The target was the FAD-binding FR-type domain-containing protein from Acidianus.

Target sequence (possibly one domain of the protein): MDAKILSIDKVGDKLIMKLDTKLNFKPGNTIDVIFDNDKRTFSIASSPFEDFLMFATKIRNSAFKQRLSTLKPGDKLSFEGPFEDEFVIKDSDEYVFITKGIGITPIRSMILYLLKDKPKSKIILFYEPDDDGTILFKEDLEKVAKFEKPSADELRPYQDALFYISGMPTNTKEYAKLALDAGGKTGKIIIEPFSGYP

Starting nanobody sequence (numbered sequentially along the chain): QVQLQESGGGLVQPGGSLTLSCAASGYTLVLYIVGWFRQAPGKENEGVAAIDGGDGSTTYADSVKGRFTISRDNAKDTVYLRMNSLKPEDTAIYYCASKPISYGRNAPFKYWGQGTQVTVSS

Computed backbone of the complex, before any changes:
Amino acid sequence: MDAKILSIDKVGDKLIMKLDTKLNFKPGNTIDVIFDNDKRTFSIASSPFEDFLMFATKIRNSAFKQRLSTLKPGDKLSFEGPFEDEFVIKDSDEYVFITKGIGITPIRSMILYLLKDKPKSKIILFYEPDDDGTILFKEDLEKVAKFEKPSADELRPYQDALFYISGMPTNTKEYAKLALDAGGKTGKIIIEPFSGYP
Amino acid sequence: QVQLQESGGGLVQPGGSLTLSCAASGYTLVLYIVGWFRQAPGKENEGVAAIDGGDGSTTYADSVKGRFTISRDNAKDTVYLRMNSLKPEDTAIYYCASKPISYGRNAPFKYWGQGTQVTVSS
Repeated sequence: MDAKILSIDKVGDKLIMKLDTKLNFKPGNTIDVIFDNDKRTFSIASSPFEDFLMFATKIRNSAFKQRLSTLKPGDKLSFEGPFEDEFVIKDSDEYVFITKGIGITPIRSMILYLLKDKPKSKIILFYEPDDDGTILFKEDLEKVAKFEKPSADELRPYQDALFYISGMPTNTKEYAKLALDAGGKTGKIIIEPFSGYP
Repeated sequence: QVQLQESGGGLVQPGGSLTLSCAASGYTLVLYIVGWFRQAPGKENEGVAAIDGGDGSTTYADSVKGRFTISRDNAKDTVYLRMNSLKPEDTAIYYCASKPISYGRNAPFKYWGQGTQVTVSS
């Protein structure tokens, strides 16, 4: 599939790309962006009700990421998807999201969907800023977000919640331990460690 | 990245014993189900044993019950398969695999190791 680039925004070392296309997908789904014979998987950061398809990535020194950074609004981008794994919204009355940096991408999609689809559910986001201090999508998320790493004490009131944890494996391992220390249930902690493409 | 590393394979005589280890980086074992699978030459991959890292519950294939024991060490994020009374038909490549507990019992295993050879022969 091909789509026209609507916008490209840089925030620190992150690139946010909006595509002029509607894709039928579920929050937590991914796409593969394609250059010739090379491709990379990205979590969809837009909600299913938004009029664009959005993803974000950390800019690295790889040829693939450098080519992404040369694109301009109006250029065409080839992609495949959506692809679904088990990191998807499950039914609950209470949702706790914990992430850092670029790990926010699937979580933004989930939260914006839940705010419309399940407006009576309790939603809280603990979004630790990246190492450079950046916070992506702050205005979209601030209604439900604390822009900090949680403590186990802060998580303790939510021990029966459905936990969604994403990001780099070292961060997701740490956040998972915090949720467990707070009394979170092993079957209700949904975790998506990112691969960390160069 | 989550990565699984098997070790402990080798050559052993019939009736002998081996212990396989599955160590992982990038995950907390208490949130995962870990299974051992094996594939003999020309055969389909089969499940051997599994353990729930959270509650410690185990399952075994009928062909290995009473001979194999799966166990865990959550402090080391490591799962072990102790194999006793080994038979020539236990000869296979043994794979460690894992999936989050939250995915459910029937979900496919997500992360796979490279495998370790076990050979039972005189």

All structures and binding outcomes described here were computational predictions, and none was measured experimentally.

## Trial 1

Two mutations were made in the starting nanobody: threonine 28 to tryptophan in CDR1 and isoleucine 101 to glutamine in CDR3. Thr28 had grazed target Lys173, and Ile101 had rested against target Thr186. Predicted affinity decreased sharply, and the starting design remained the parent sequence. No reliable binding arrangement emerged, so the effects of added bulk at 28 and added polarity at 101 could not be separated.

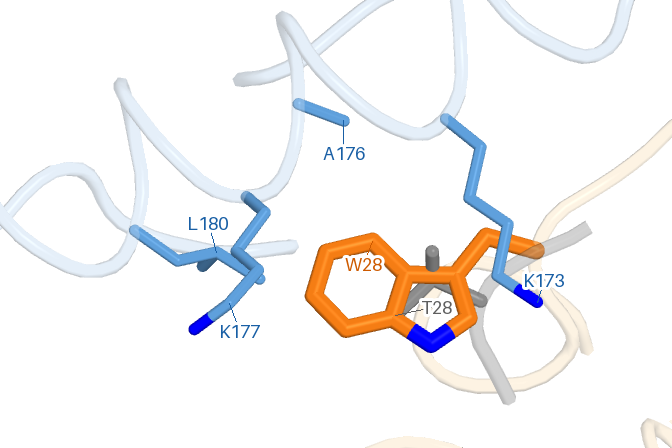
Threonine 28 to tryptophan, with the old side chain gray, the new one orange, and target Lys173, Ala176, Lys177 and Leu180 blue. Dashes in these pictures mark polar contacts in a single prediction; some don't hold up in repeat predictions, and the text doesn't count them.

## Trial 2

This trial changed binder leucine 31 to glutamine and tyrosine 103 to proline. Leu31, in CDR1, had nestled among target Ala176, Leu180, Thr186 and Ile189, while Tyr103, in CDR3, had lain against target Glu86. The variant was far less likely to bind, by the model, and could not be placed with confidence. A polar amide on a largely hydrophobic patch, a proline constraining the loop, or both may have been responsible.

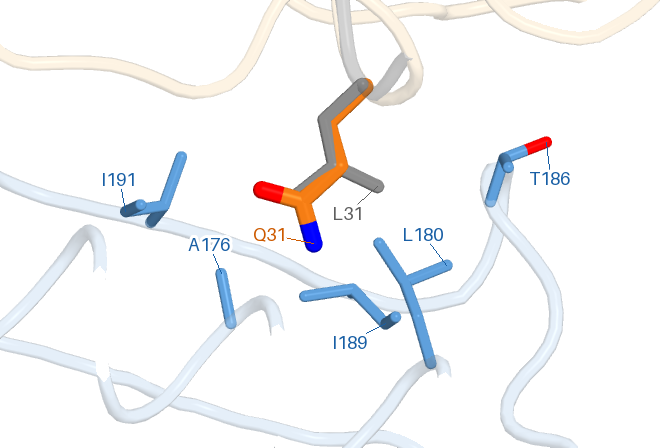
Leucine 31 to glutamine, overlaid on the parent's pose, with target Ala176, Leu180, Thr186 and Ile189.

## Trial 3

Glycine 54 to glutamine in CDR2 was combined with tyrosine 103 to histidine and alanine 107 to glycine in CDR3. Gly54 had brushed target Thr186, and Tyr103 had packed against target Glu86, which Ala107 only just reached. A large decrease in predicted affinity followed. The modelled complex was too uncertain to show which mutation mattered.

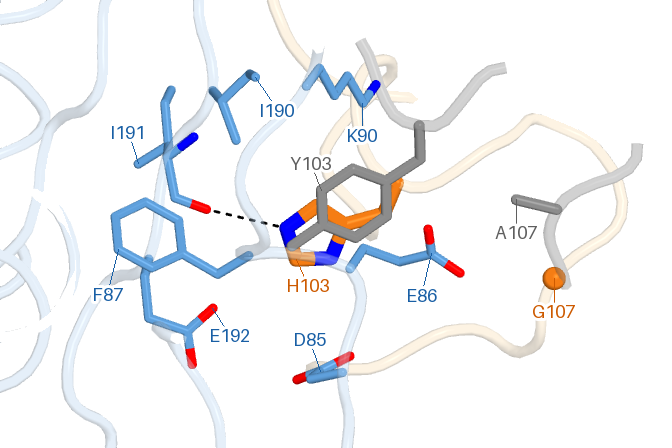
Tyrosine 103 to histidine and alanine 107 to glycine, with target Glu86, Lys90, Ile190 and Glu192.

## Trial 4

The binder mutations were valine 30 to isoleucine and serine 102 to glycine. Val30, in CDR1, had lightly touched target Leu180 and Thr186. Ser102, in CDR3, had packed against target Gly187 and Ile190, hydrogen-bonded to the Ile189 backbone, and bonded to Lys90 through its own backbone.

Predicted affinity was essentially unchanged, and the parent sequence was kept. Ile30 stayed peripheral, and Gly102 retained only the Lys90 bond. Binder Tyr103 gained packing against target Ile190 and hydrogen bonds to Lys90 and the Ile191 backbone, which may have offset the losses.

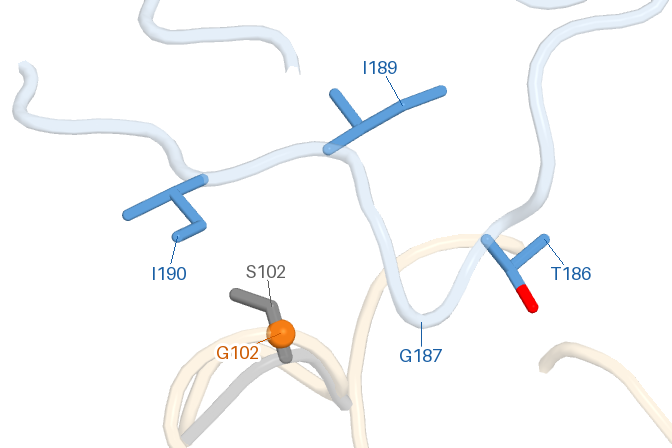
Serine 102 to glycine, with target Thr186, Gly187, Ile189 and Ile190.

## Trial 5

Serine 102 to alanine was tested alone, again replacing the binder residue that met target Lys90, Gly187, Ile189 and Ile190. Predicted affinity increased, and this variant became the parent sequence. Ala102 lost the hydrogen bond to Ile189 but kept both the backbone bond to Lys90 and the packing against Gly187 and Ile190. A methyl group probably supplied the contact that glycine lacked, without the cost of stripping water from a serine hydroxyl.

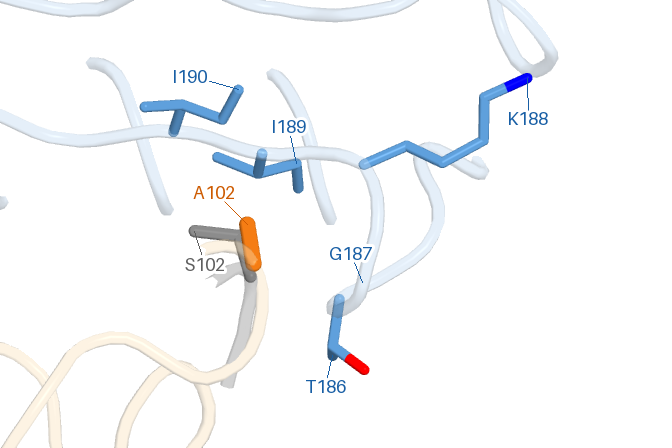
Serine 102 to alanine, with target Gly187, Ile189 and Ile190.

## Trial 6

The next mutation was tyrosine 103 to leucine. In the new parent sequence, Tyr103 had leaned on target Glu86 and hydrogen-bonded to Glu192. By the model, the variant was less likely to bind. Leu103 still met Glu86, but its side chain could not form a hydrogen bond. Elsewhere, binder Gln1, Pro100 and Tyr111 gained contacts, while Val2, Leu31 and Ala102 lost packing. Tyrosine's ring and hydroxyl appeared to suit this partly charged surface better than an aliphatic group.

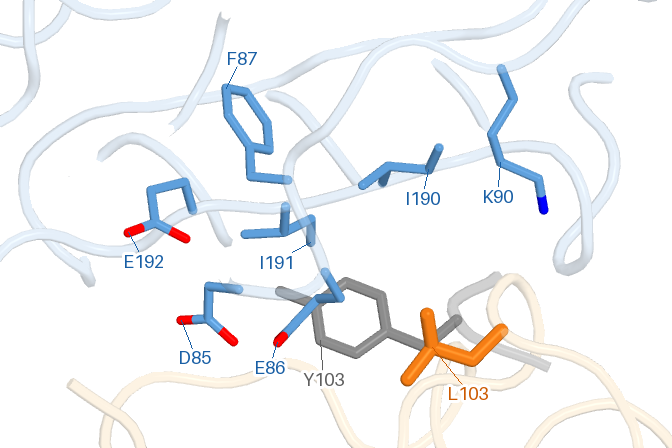
Tyrosine 103 to leucine, with target Glu86, Ile190 and Glu192.

## Trial 7

Leucine 31 to tyrosine altered the CDR1 residue that had sat among target Ala176, Leu180, Thr186, Ile189 and Ile191. Predicted affinity decreased steeply, and no credible complex was obtained. This site, between a target helix and strand, probably had too little room for a long, rigid ring with a polar tip.

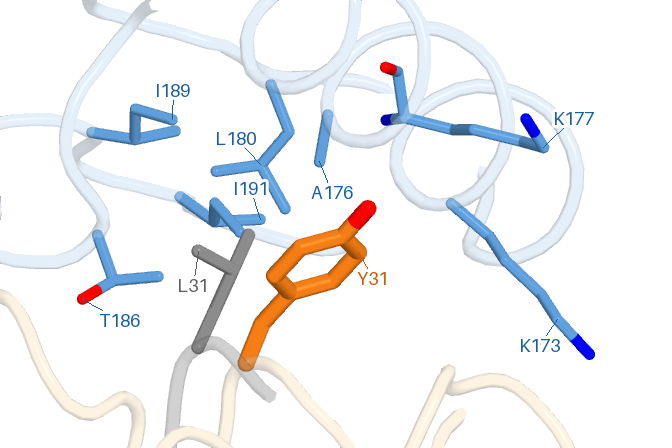
Leucine 31 to tyrosine, with target Ala176, Leu180, Thr186, Ile189 and Ile191.

## Trial 8

This trial combined glycine 26 to alanine in CDR1 with tyrosine 103 to asparagine and proline 108 to isoleucine in CDR3. Gly26 and Pro108 had skimmed target Pro169 and Glu86, respectively, and Tyr103 had engaged Glu86 and Glu192.

The combination decreased predicted affinity. Ala26 packed against Pro169, and Asn103 both touched and hydrogen-bonded to Glu86, but the Glu192 bond disappeared and Ile108 made no lasting contact. Binder Leu31 and Ala107 also lost some packing. Removal of the tyrosine was a plausible cause, although it was not isolated here.

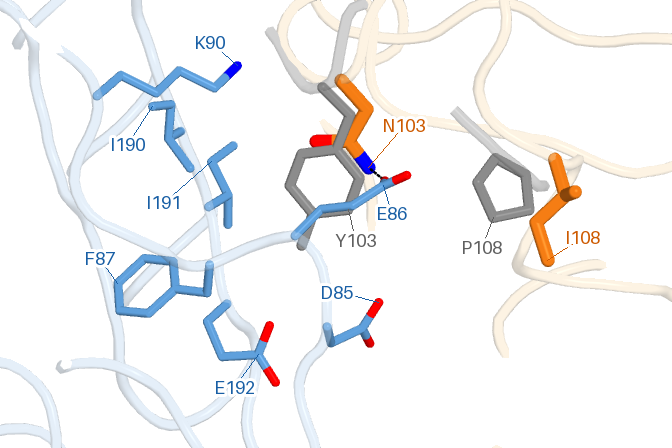
Tyrosine 103 to asparagine and proline 108 to isoleucine, with target Glu86 and Glu192.

## Trial 9

A single CDR3 mutation, isoleucine 101 to threonine, replaced a side chain that had rested on target Thr186. The resulting nanobody was less likely to bind, by the model. Thr101 made only glancing contact with Thr186. Both amino acids branch at the beta carbon, so isoleucine's extra length and nonpolar surface probably made the difference.

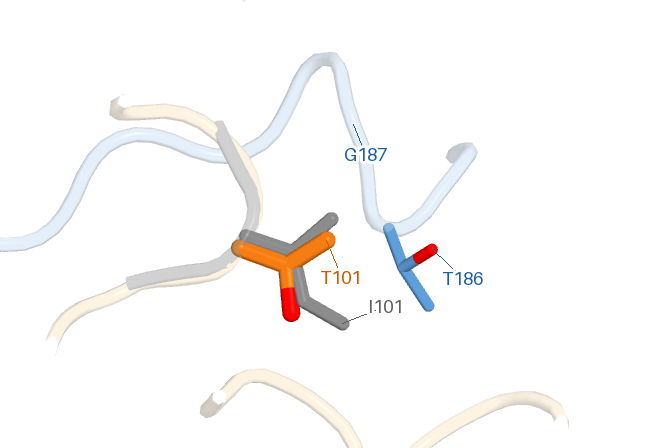
Isoleucine 101 to threonine, with target Thr186 and Gly187.

## Trial 10

Glycine 26 to tyrosine, tyrosine 103 to valine and proline 108 to histidine were introduced together in the binder. Gly26 had been in faint contact with target Pro169, as had Pro108 with Glu86, while Tyr103 had met Glu86 and Glu192.

Predicted affinity decreased. Tyr26 lay against target Pro169 and Thr170, but Val103 kept only the Glu86 contact, and His108 found no stable partner. Binder Leu31, Ala102 and Ala107 each lost packing. As in trial 8, added contact at 26 apparently failed to compensate for the changes in CDR3.

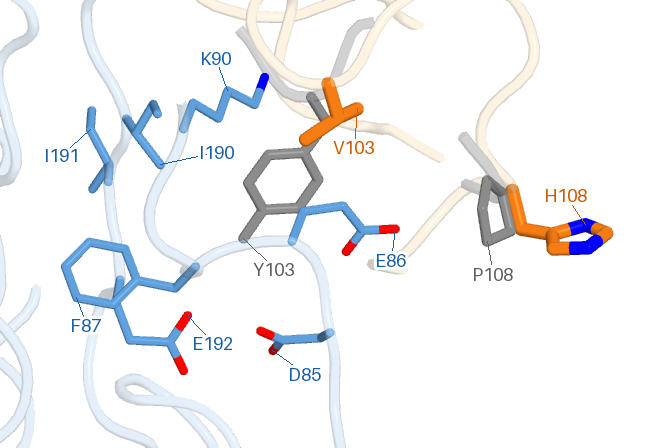
Tyrosine 103 to valine and proline 108 to histidine, with target Glu86, Ile190 and Glu192.

## Trial 11

Tyrosine 103 to proline was now tested alone, at the binder position facing target Glu86 and Glu192. By the model, binding became much less likely, and the nanobody had no dependable placement. The penalty exceeded that of leucine, suggesting that proline distorted the CDR3 backbone as well as removing the aromatic ring. This mutation could have sufficed for the outcome of trial 2, leaving the effect of glutamine at 31 unresolved.

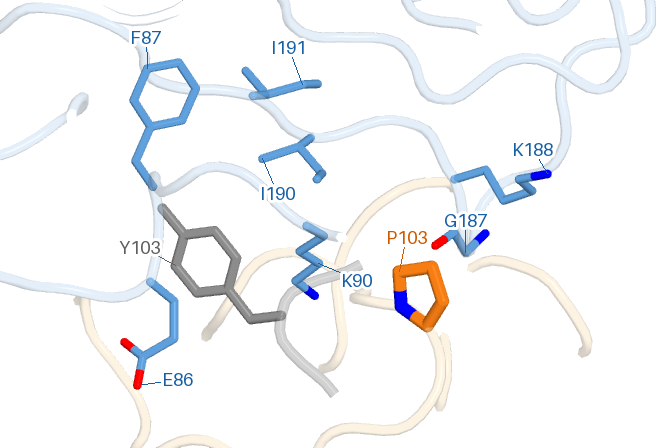
Tyrosine 103 to proline, overlaid on the parent's pose, with target Glu86, Lys90, Ile190 and Ile191.

## Trial 12

Threonine 28 to leucine in CDR1 was paired with phenylalanine 109 to tyrosine in CDR3. Thr28 had scarcely reached target Lys173, and Phe109 had made no persistent target contact.

Predicted affinity increased, and both mutations entered the parent sequence. Leu28 packed against Lys173, Ala176 and Lys177 on the target helix, whereas Tyr109 remained without a steady partner. Leucine was therefore the likelier contributor, though it was not tested alone. Lysines have long hydrocarbon stems, which together with a neighboring alanine can offer a nonpolar surface on a charged helix.

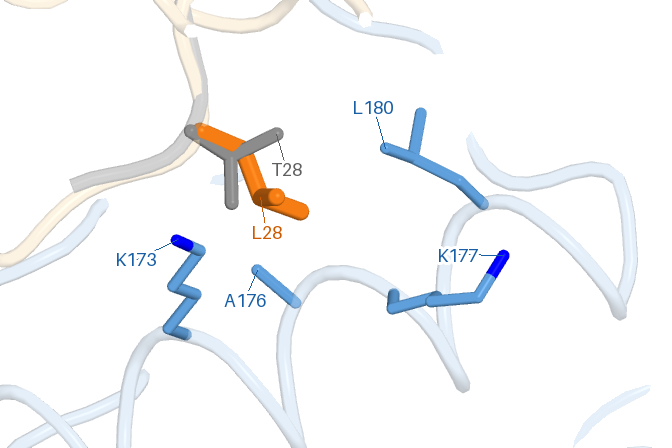
Threonine 28 to leucine, with target Lys173, Ala176, Lys177 and Leu180.

## Trial 13

The binder received tyrosine 27 to phenylalanine and isoleucine 101 to proline. Tyr27, in CDR1, had grazed target Lys173, and Ile101 had packed against target Thr186. There was a marked decrease in predicted affinity, with no trustworthy complex to inspect. Given the sensitivity of position 101 in trial 9, proline was the stronger suspect, but a contribution from Phe27 could not be excluded.

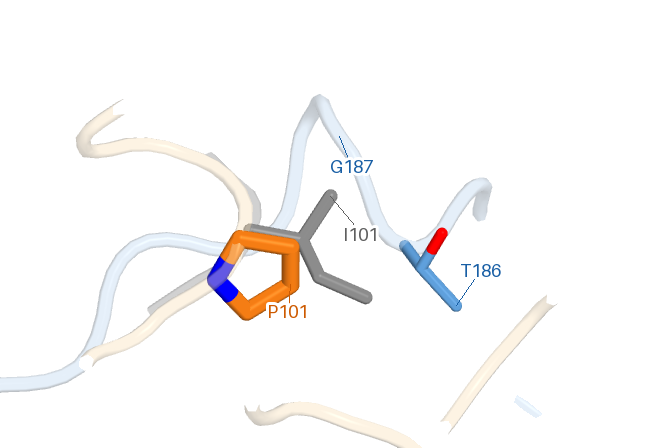
Isoleucine 101 to proline, with target Thr186 and Gly187.

## Trial 14

This trial changed binder leucine 31 to alanine, proline 100 to lysine and tyrosine 103 to leucine. Leu31 had contacted target Leu180, Thr186, Ile189 and Ile191, and Pro100, in CDR3, had brushed Ile191. In this parent sequence, Tyr103 had lain against Glu86 and hydrogen-bonded to the Ile191 backbone.

The variant was far less likely to bind, by the model, and its orientation was unresolved. Leu103 had already been unfavorable alone, and Ala31 probably left the hydrophobic site underfilled. The effect of Lys100 was unknown.

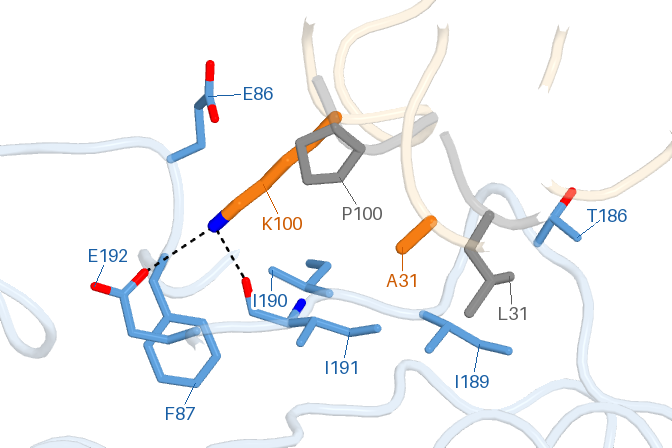
Leucine 31 to alanine and proline 100 to lysine, with target Thr186, Ile189 and Ile191.

## Trial 15

Tyrosine 32 to phenylalanine in CDR1 accompanied proline 100 to glutamine and lysine 110 to arginine in CDR3. Tyr32 had packed against target Ile191, which Pro100 touched only lightly, and Lys110 had formed salt bridges with target Asp85 and Glu192.

Together the mutations increased predicted affinity, and all were carried forward. Phe32 kept the Ile191 contact, while Gln100 packed against that residue and hydrogen-bonded to its backbone. Arg110 retained only the Asp85 bridge. Binder Tyr103 gained contact with target Ile190, whereas Leu31 lost Ile191 and Ala107 lost Glu86. Glutamine's engagement of the target strand was a plausible source of the gain, but no variant isolated it.

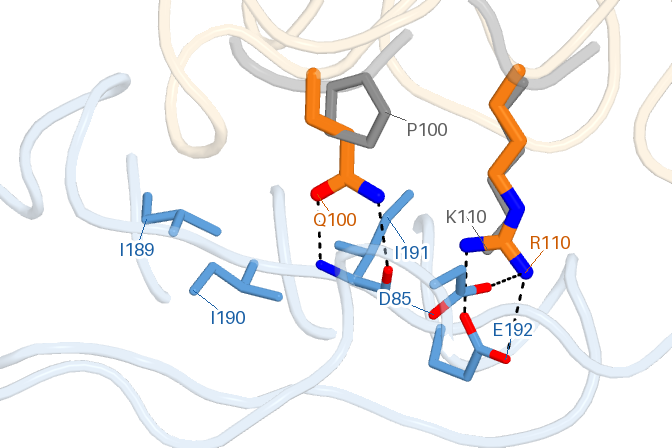
Lysine 110 to arginine and proline 100 to glutamine, with target Asp85, Ile191 and Glu192.

## Trial 16

Leucine 28 to glycine changed the binder residue that had lain across target Lys173, Ala176 and Lys177. Predicted affinity decreased greatly, and the parent sequence was retained. Gly28 merely skimmed Lys173. Binder Tyr103 gained a hydrogen bond to the target Glu86 backbone, while Pro108 lost its packing there. The result supported a role for leucine's contact with the helix, although added loop flexibility may also have contributed.

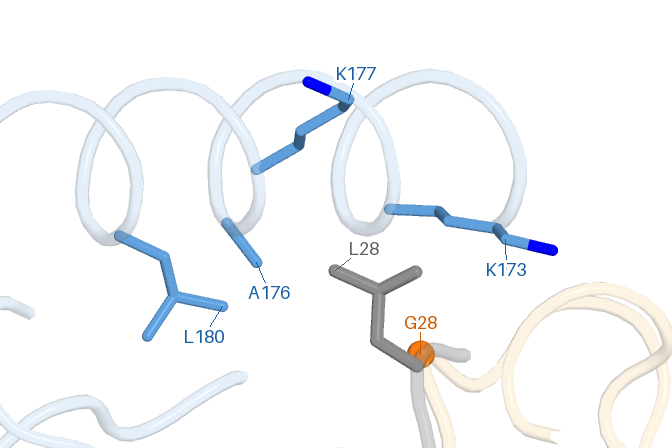
Leucine 28 to glycine, with target Lys173, Ala176, Lys177 and Leu180.

## Final design and target preferences

The best design came from trial 15 and was far more likely to bind, by the model, than the starting nanobody, with a confidently predicted interface. It carried threonine 28 to leucine, tyrosine 32 to phenylalanine, proline 100 to glutamine, serine 102 to alanine, phenylalanine 109 to tyrosine and lysine 110 to arginine.

Final sequence: QVQLQESGGGLVQPGGSLTLSCAASGYLLVLFIVGWFRQAPGKENEGVAAIDGGDGSTTYADSVKGRFTISRDNAKDTVYLRMNSLKPEDTAIYYCASKQIAYGRNAPYRYWGQGTQVTVSS

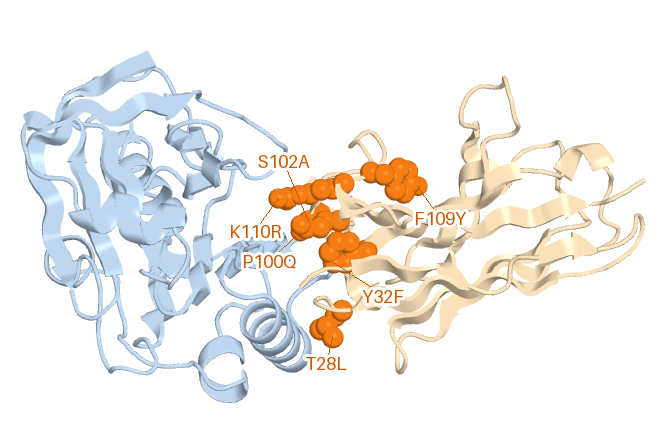
The final complex, with the target pale blue, the binder pale orange and side chains that differ from the start as orange spheres.

The predictions favored medium-sized aliphatic side chains in CDR1: Leu28 on the target helix at Lys173, Ala176 and Lys177, and Leu31 against Leu180, Thr186 and Ile189. In CDR3, they favored hydrophobic Ile101 on target Thr186, small Ala102 against Gly187 and Ile190 with its backbone bonded to Lys90, and aromatic Tyr103 against Glu86 and Ile190. Binder Phe32 and Gln100 at target Ile191, and Arg110 opposite Asp85, were supported only as a group. Framework Val2 and Asp77 also contacted the target but were never varied.

The predictions disfavored glycine at binder position 28, tyrosine at 31, threonine at 101 and every variant that replaced Tyr103. All variants that introduced proline at 101 or 103 showed large decreases in predicted affinity.